Engineer: How does a nanobody grip a site that mixes greasy side chains, charges and exposed loop backbone? The target is a bacterial thioredoxin-like fold domain-containing protein.

Target sequence: MSKVKVEFINTCSCCEEYGRIIRSVASGHGDKVEVKIYIAGKDFDYLKKYGPVTRGTMIINGEKRLDTLSREIIEKAVTDALARSGD

Starting nanobody: QVQLQESGGGLVQAGGSLRLSCAASGRTSSIIMMGWFRQAPGKEREFVAAISWSSGSTNYADSVKGRFTISRDNAKNTVYLQMNSLKPEDTAVYYCAADARVSSSRLAMYWGQGTQVTVSS

Structure prediction before any mutation:
Amino acid sequence: MSKVKVEFINTCSCCEEYGRIIRSVASGHGDKVEVKIYIAGKDFDYLKKYGPVTRGTMIINGEKRLDTLSREIIEKAVTDALARSGD
Amino acid sequence: QVQLQESGGGLVQAGGSLRLSCAASGRTSSIIMMGWFRQAPGKEREFVAAISWSSGSTNYADSVKGRFTISRDNAKNTVYLQMNSLKPEDTAVYYCAADARVSSSRLAMYWGQGTQVTVSS
């Protein structure tokens, strides 16, 4: 059983709501989705993995990057990833 | 908006030490982090060390932990990298980096021109 890994790089107070939305969407899928949040200026591990970012960025399974976010975009990205992991 | 100037590179024998410095100028109040990356010939640029500008928290690449120490002088807008127990595999161009807030929602990373560190066996 593979889990979907969702990472979010929080670059500002204005994008904190996306972190909350990501956690809310993930909680609706139980243990099938895991979430990691990085805070720019405090957490540096994302720089090792992904390099610098210019704005709040969601990353799915270490590959798909999204930096234009809404609840609808987040929900679709997570459900699309779950459908693929069920294969 | 942020300019970075590295110094302190050079040639050193294995086991030796060097201290790199990087002074920031321009819109330095926007800096949230400073750090160092390096690039060896034929390799991608890799993270070495970073320090949070507000808290002083540090992070290091596994390959340099225990040998390298990053520190800062906020009054001078300067970051330092003390490199001890140097190995030939540390040979690279070392780039100073500063992550800075350029708007309420956007960051940009600024880079120095690089300083060569060569460690001979």
């Amino acid at each position: 059983m593979s889990k979907v890994k969702v990472e979010f790089i929080n670059t500002c107070s204005c994008c904190e709501e996306y972190g909350r939305i990501i956690r809310s969407v993930a909680s609706g899928h139980g243990d099938k989705v895991e979430v990691k949040i990085y805070i720019a200026g405090k957490d540096f591990d994302y720089l090792k993995k992904y390099g610098p970012v210019t704005r709040g960025t969601m990353i799915i399974n270490g590959e798909k990057r999204l930096d234009t976010l809404s609840r609808e975009i987040i929900e679709k990205a997570v459900t699309d990833a779950l459908a693929r992991s069920g294969d | 908006q942020v300019q970075l100037q590295e110094s302190g590179g050079g040639l050193v024998q294995a086991g030796g030490s060097l201290r790199l410095s990087c002074a920031a100028s321009g819109r330095t109040s926007s800096i949230i982090m400073m750090g160092w990356f390096r690039q060896a010939p034929g390799k991608e640029r890799e993270f070495v060390a970073a320090i949070s500008w507000s808290s002083g928290s540090t992070n290091y690449a596994d390959s340099v932990k225990g040998r390298f120490t990053i520190s800062r002088d906020n009054a001078k807008n300067t970051v330092y990298l003390q490199m001890n127990s140097l190995k030939p595999e540390d040979t690279a161009v070392y780039y100073c980096a500063a992550d800075a807030r350029v708007s309420s929602s956007r960051l940009a990373m600024y880079w120095g021109q690089g300083t060569q560190v060569t460690v001979s066996s």

Analyst: It has to cover the greasy parts while giving buried polar groups partners. All structures and outcomes here are computed predictions, not measurements. Numbering runs sequentially along each chain, not by an antibody scheme. Each design alters the incumbent, the best binder so far.

Engineer: What do I32->T, M33->I and N59->L do?

Analyst: They are predicted to diminish binding sharply, leaving no reliable pose. In CDR1, I32 originally rests on target A40 and G41, and M33 on target F44. N59 in CDR2 hydrogen-bonds to target D45 and K48, which leucine's side chain cannot do. Any of the three could be responsible.

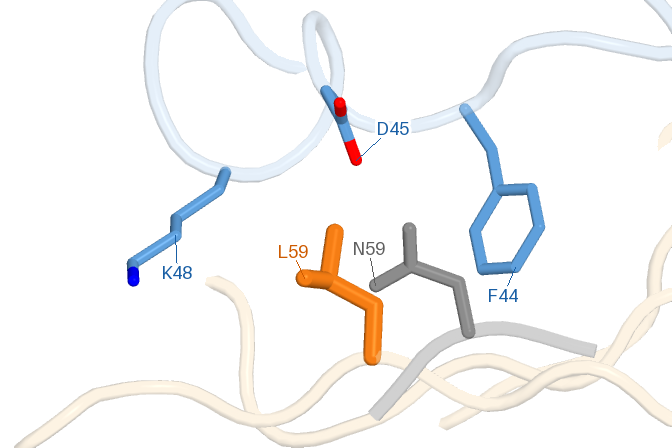
N59->L beside target F44, D45 and K48, with the old side chain gray, the new orange and target residues blue. Throughout, dashed lines are the polar contacts of just the one model drawn; the text counts only contacts that most of the models share.

Engineer: And R101->L with M109->I, in CDR3?

Analyst: That underperforms in silico. I109 extends methionine's contact with target P52 to V53 and T54, but L101 loses arginine's hydrogen bond to the target's T11 backbone. The extra packing may not repay that loss.

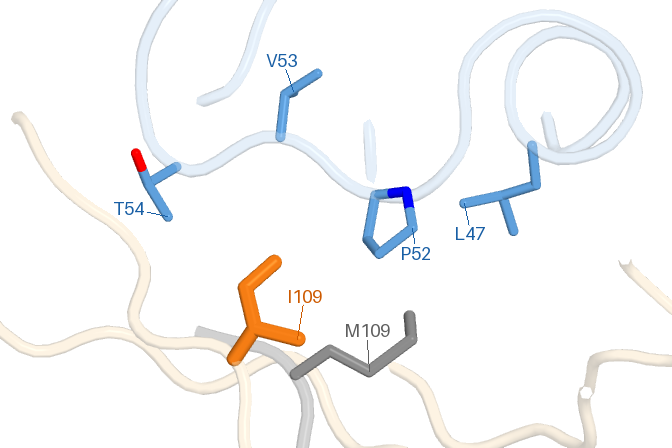
M109->I near target L47, P52, V53 and T54.

Engineer: S52->N with R106->K?

Analyst: The modelled interaction gets weaker. N52 in CDR2 keeps serine's contacts with target G41 and F44. K106 in CDR3 only grazes target T54, whereas arginine sat near the like-charged target R55. I32 slips off target A40, but the cause of the decline is unclear.

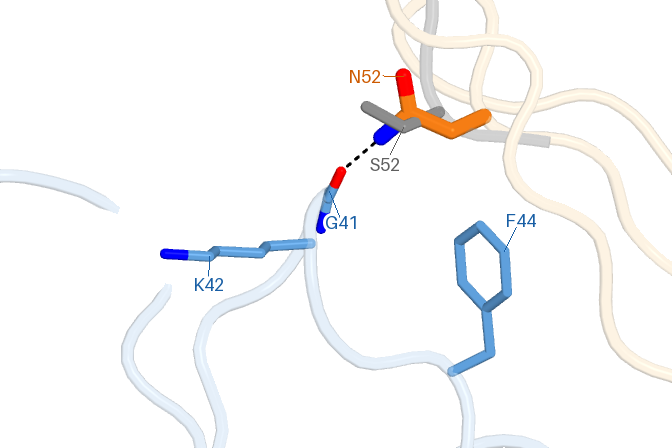
S52->N near target G41, K42 and F44.

Engineer: M33->V, I51->R and N59->S?

Analyst: The prediction is about level, so the incumbent stays. V33 trades target F44 for G41, and R51 in CDR2 finds no lasting partner. S59 still meets target F44 and K48 but drops the bond to D45, which therefore seems dispensable.

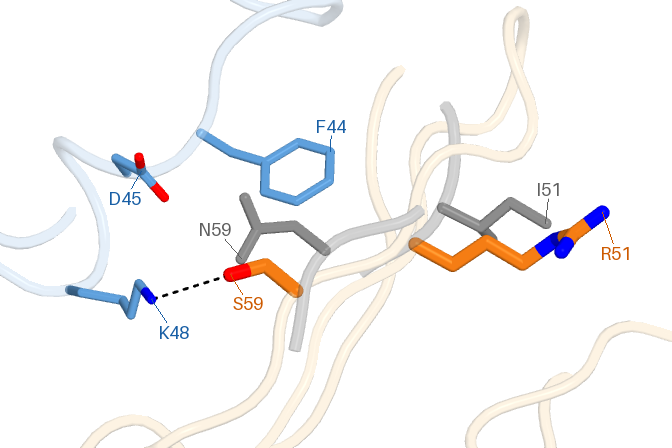
N59->S and I51->R with target F44, D45 and K48.

Engineer: I32->M with R106->G?

Analyst: This comes out far behind in the prediction, with no dependable pose. Methionine may fit target A40 and G41 less well than branched isoleucine, or glycine may loosen CDR3.

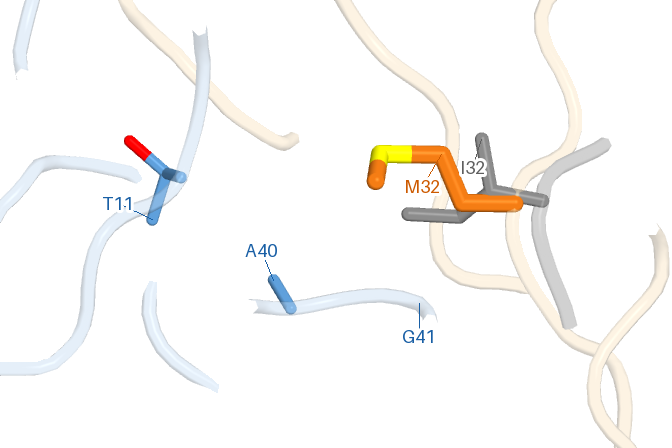
I32->M near target T11, A40 and G41.

Engineer: N59->D with S105->R?

Analyst: The pair is predicted to boost binding and becomes the incumbent. D59 turns the hydrogen bond with target K48 into a salt bridge, though it sits near the like-charged D45. In CDR3, S105 only skimmed the target, while R105 lies against its C12 and C14 and bonds to T11 through backbone. Either change could supply the gain.

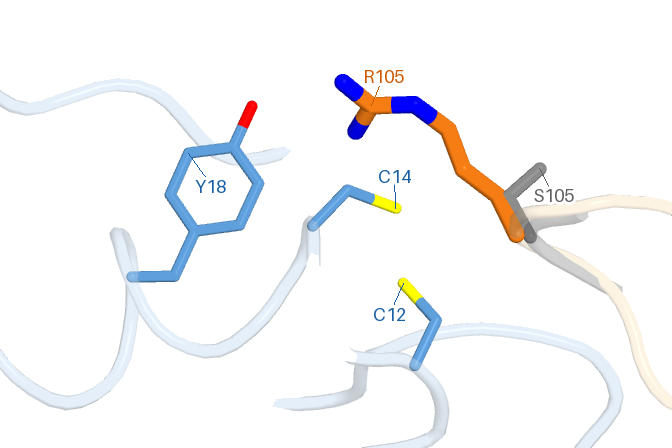
S105->R beside target C12, C14 and Y18.

Engineer: I32->R with S57->R?

Analyst: The modelled interaction gets much weaker, and no pose is trustworthy. S57 in CDR2 only brushed target F44. Replacing I32 puts a long, charged side chain where a nonpolar one met target A40 and G41, a plausible mismatch.

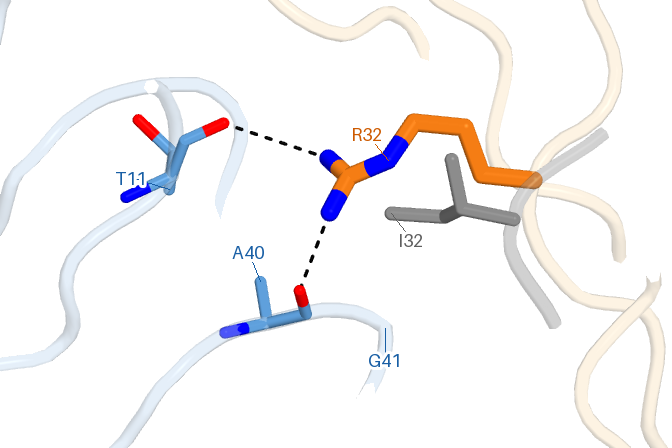
I32->R near target T11, A40 and G41.

Engineer: S52->G, D59->G and R106->V?

Analyst: These come out ahead in the prediction and are all carried forward. The glycines give up bonds to target G41 and K48 and most contact with F44, but framework D62 now pairs with K48. V106 removes the positive charge near target R55, and binder R101 and S104 gain contacts with target S13, although R105 leaves C14. Less repulsion and more room may let the binder settle differently.

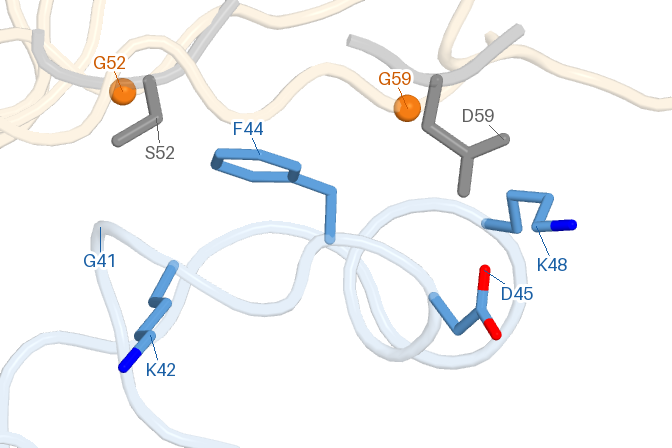
D59->G and S52->G with target G41, K42, F44, D45 and K48.

Engineer: I32->Y with G59->M?

Analyst: That underperforms badly in silico, without a credible pose. Tyrosine may crowd target A40 and G41, and methionine adds bulk beside target F44, where leucine also featured in a large predicted loss.

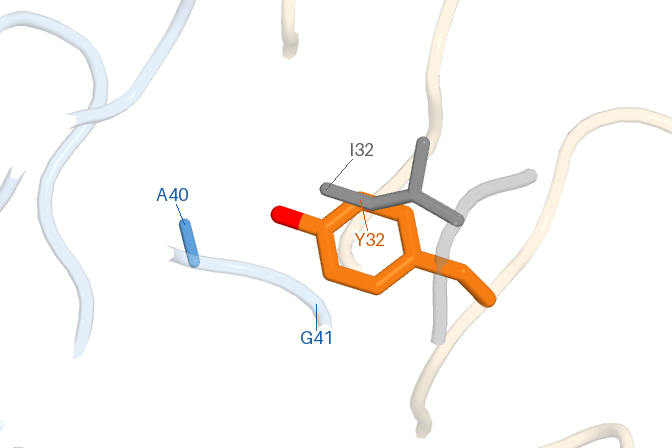
I32->Y beside target A40 and G41.

Engineer: I51->M, D99->I and R105->N?

Analyst: Predicted binding diminishes. M51 remains marginal, and CDR3 position 99 swaps a faint touch on target Y46 for one on P52. N105 keeps the contacts with target T11 and C12 but loses the salt bridge that R105 makes with target E17 in the incumbent. I32 also leaves target A40 and G41. Both losses may matter.

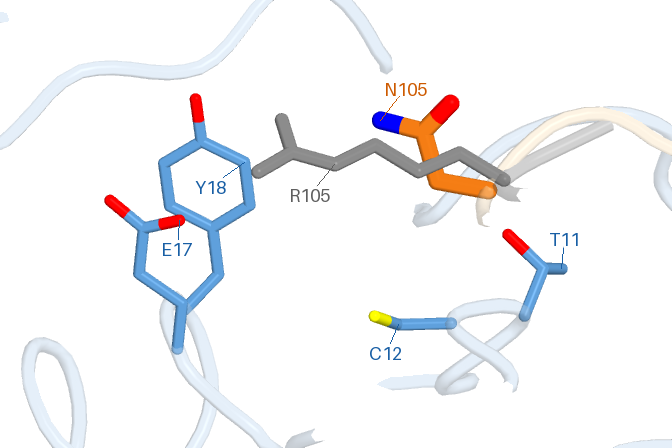
R105->N near target T11, C12, E17 and Y18.

Engineer: G52->S, R101->K and L107->G?

Analyst: The design falls far behind in the prediction and has no convincing pose. L107 in CDR3 normally covers target T11 and pairs backbone to backbone with target T54. Glycine removes that cover, and lysine may not reproduce arginine's bond to T11. Serine at 52 was compatible with earlier poses.

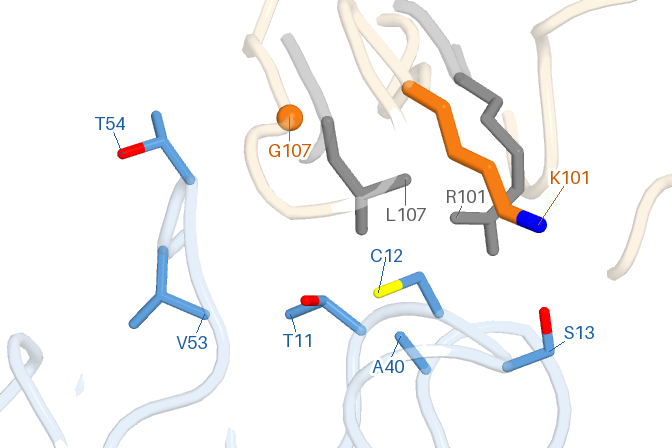
L107->G and R101->K near target T11, C12, S13, A40, V53 and T54.

Engineer: S55->E, S104->N and V106->A?

Analyst: The modelled interaction weakens. E55 in CDR2 gains a salt bridge with target K42, and A106 stays peripheral. But N104 loses serine's backbone bonds to target S13, and R101 leaves S13 too, which may outweigh the new charge pair.

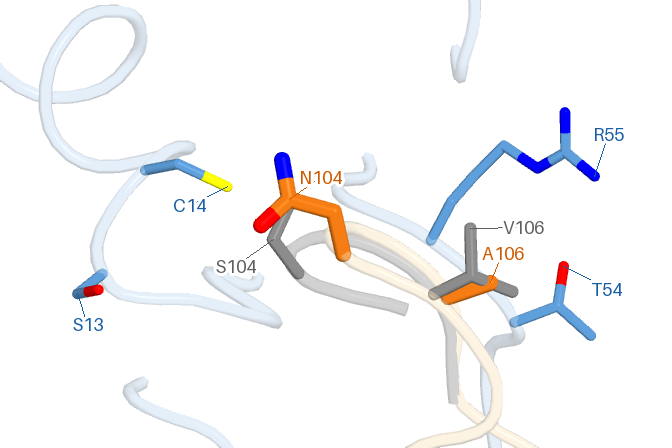
S104->N and V106->A near target S13, C14, T54 and R55.

Engineer: G52->W, D99->F and R101->Y?

Analyst: A steep drop in binding is predicted, with no reliable pose. Large rings replace two residues that scarcely reached the target and the arginine that bonded to target T11. Crowding is a reasonable guess.

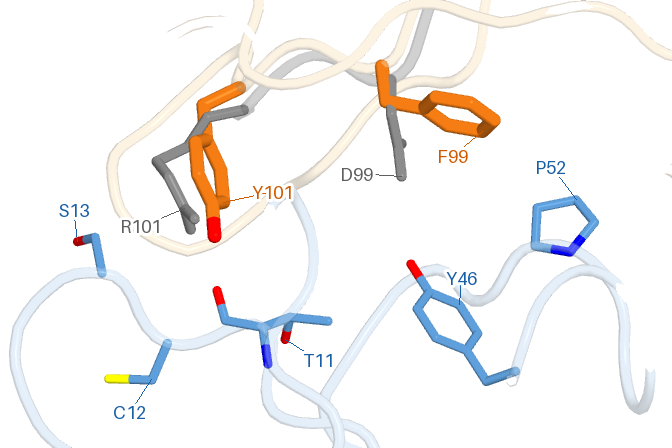
D99->F and R101->Y near target T11, C12, S13, Y46 and P52, with the variant laid onto the earlier design's pose.

Engineer: S57->L with L107->H?

Analyst: In silico, it underperforms by a wide margin. L57 gains packing on target K42, and H107 keeps the pairing with target T54 while bonding to the T11 backbone. However, R101 loses its hold on target T11 and S13, so histidine may be displacing a useful neighbor.

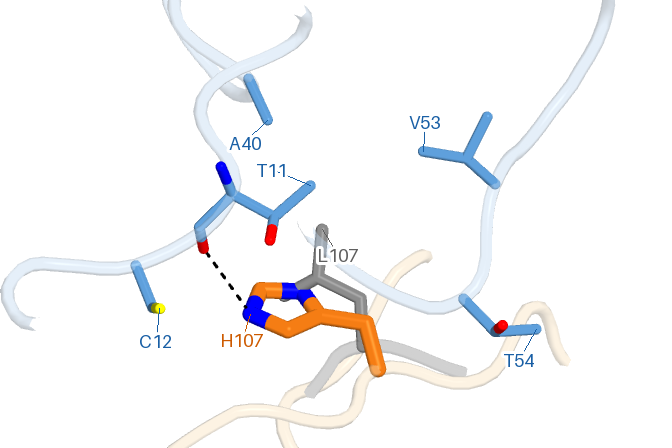
L107->H near target T11, C12, A40, V53 and T54.

Engineer: T58->I, L107->D and M109->F?

Analyst: The modelled interaction is far weaker. I58 in CDR2 stays marginal, and F109 meets target P52 as methionine does. D107 retains the backbone pairing with target T54 but no longer covers T11, and contacts with target S13 fall away. Backbone pairing alone appears insufficient.

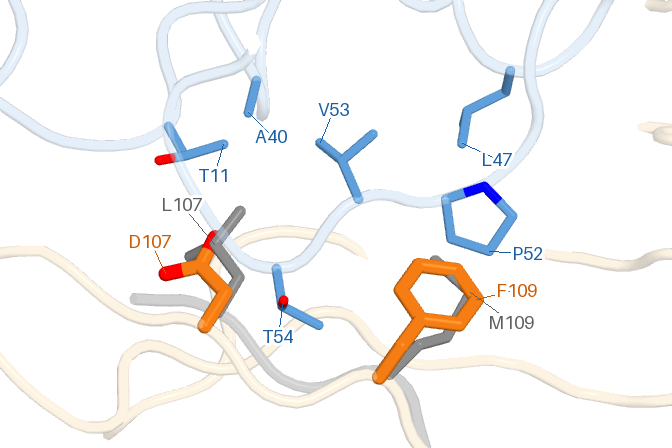
L107->D and M109->F near target T11, A40, L47, P52, V53 and T54.

Engineer: S57->R with S104->A?

Analyst: Predicted binding is essentially unchanged, and the incumbent holds. A104 preserves the backbone bonds to target S13, so serine's hydroxyl seems unnecessary. R57 adds a bond to the target's K42 backbone and a salt bridge with its D43, for no net gain. Its tolerance here casts suspicion on I32->R in the earlier pairing, though the incumbent differs.

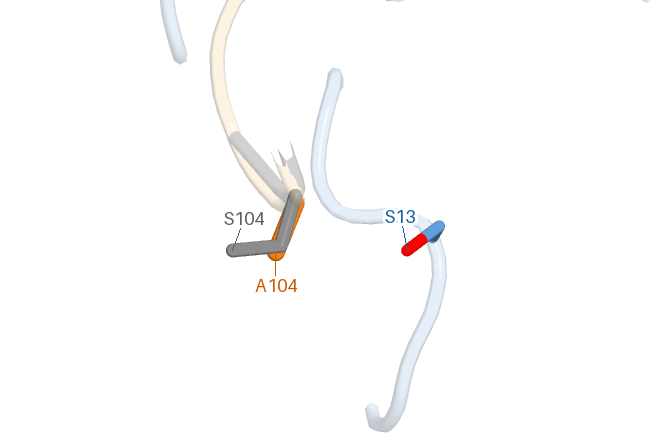
S104->A beside target S13.

Engineer: A50->L with M109->F?

Analyst: This lands well behind in the prediction. F109 again meets target P52. L50 in CDR2 extends alanine's contact with target F44 to L47, while framework F47 loses target L47 and D62 loses target K48. The added bulk may push the framework away.

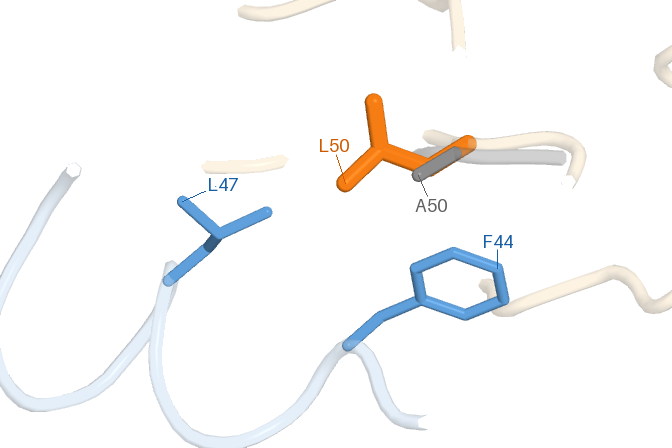
A50->L beside target F44 and L47.

Engineer: I32->N, S55->D and S57->V?

Analyst: They are predicted to diminish binding greatly. N32 abandons target A40 and G41 and only grazes T54, suggesting a shifted pose. D55 and V57 lose even the serines' light contacts.

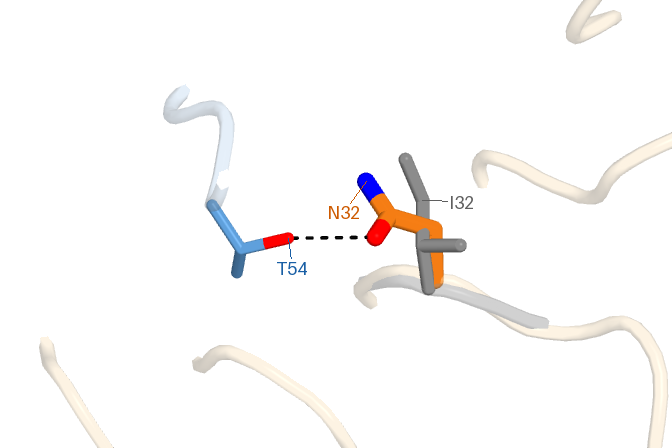
I32->N near target T54, with the old binder laid onto the new pose.

Engineer: Which design is best overall?

Analyst: The one carrying S52->G, N59->G, S105->R and R106->V. It comes out far ahead of the start in the prediction, with a confidently modelled interface.

Final nanobody: QVQLQESGGGLVQAGGSLRLSCAASGRTSSIIMMGWFRQAPGKEREFVAAIGWSSGSTGYADSVKGRFTISRDNAKNTVYLQMNSLKPEDTAVYYCAADARVSSRVLAMYWGQGTQVTVSS

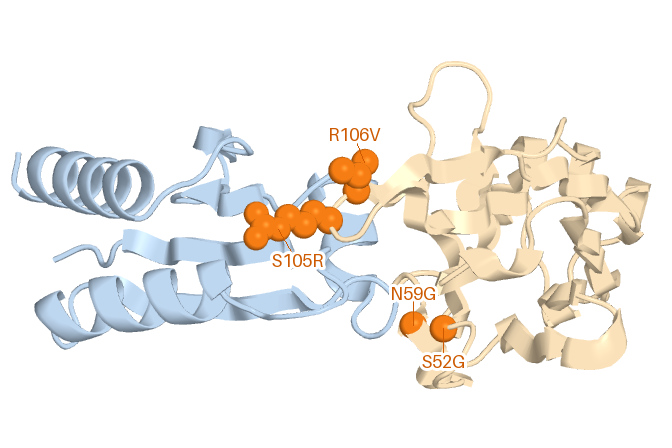
The final complex, with the target pale blue, the binder pale orange and side chains that differ from the start as orange spheres.

Engineer: What does this target want from a binder?

Analyst: The predictions favor a CDR3 fitted to the target's T11 to S13 loop: arginine at 101, a small residue at 104 for backbone pairing, arginine at 105 reaching target E17, and leucine at 107 covering T11 while pairing with T54. Valine suits 106, near target R55.

They also favor nonpolar contacts, with I32 on target A40 and G41, M33 and A50 on target F44, framework F37 and F47 on target L47, and M109 on target P52. Glycines suit 52 and 59, with D62 pairing with target K48.

The predictions argue against replacing I32, R101, L107 or M109, adding greasy bulk at 50, 52 or 59, and counting on new salt bridges from CDR2 positions 55 and 57. Every change came with others, so each single-position preference remains an inference.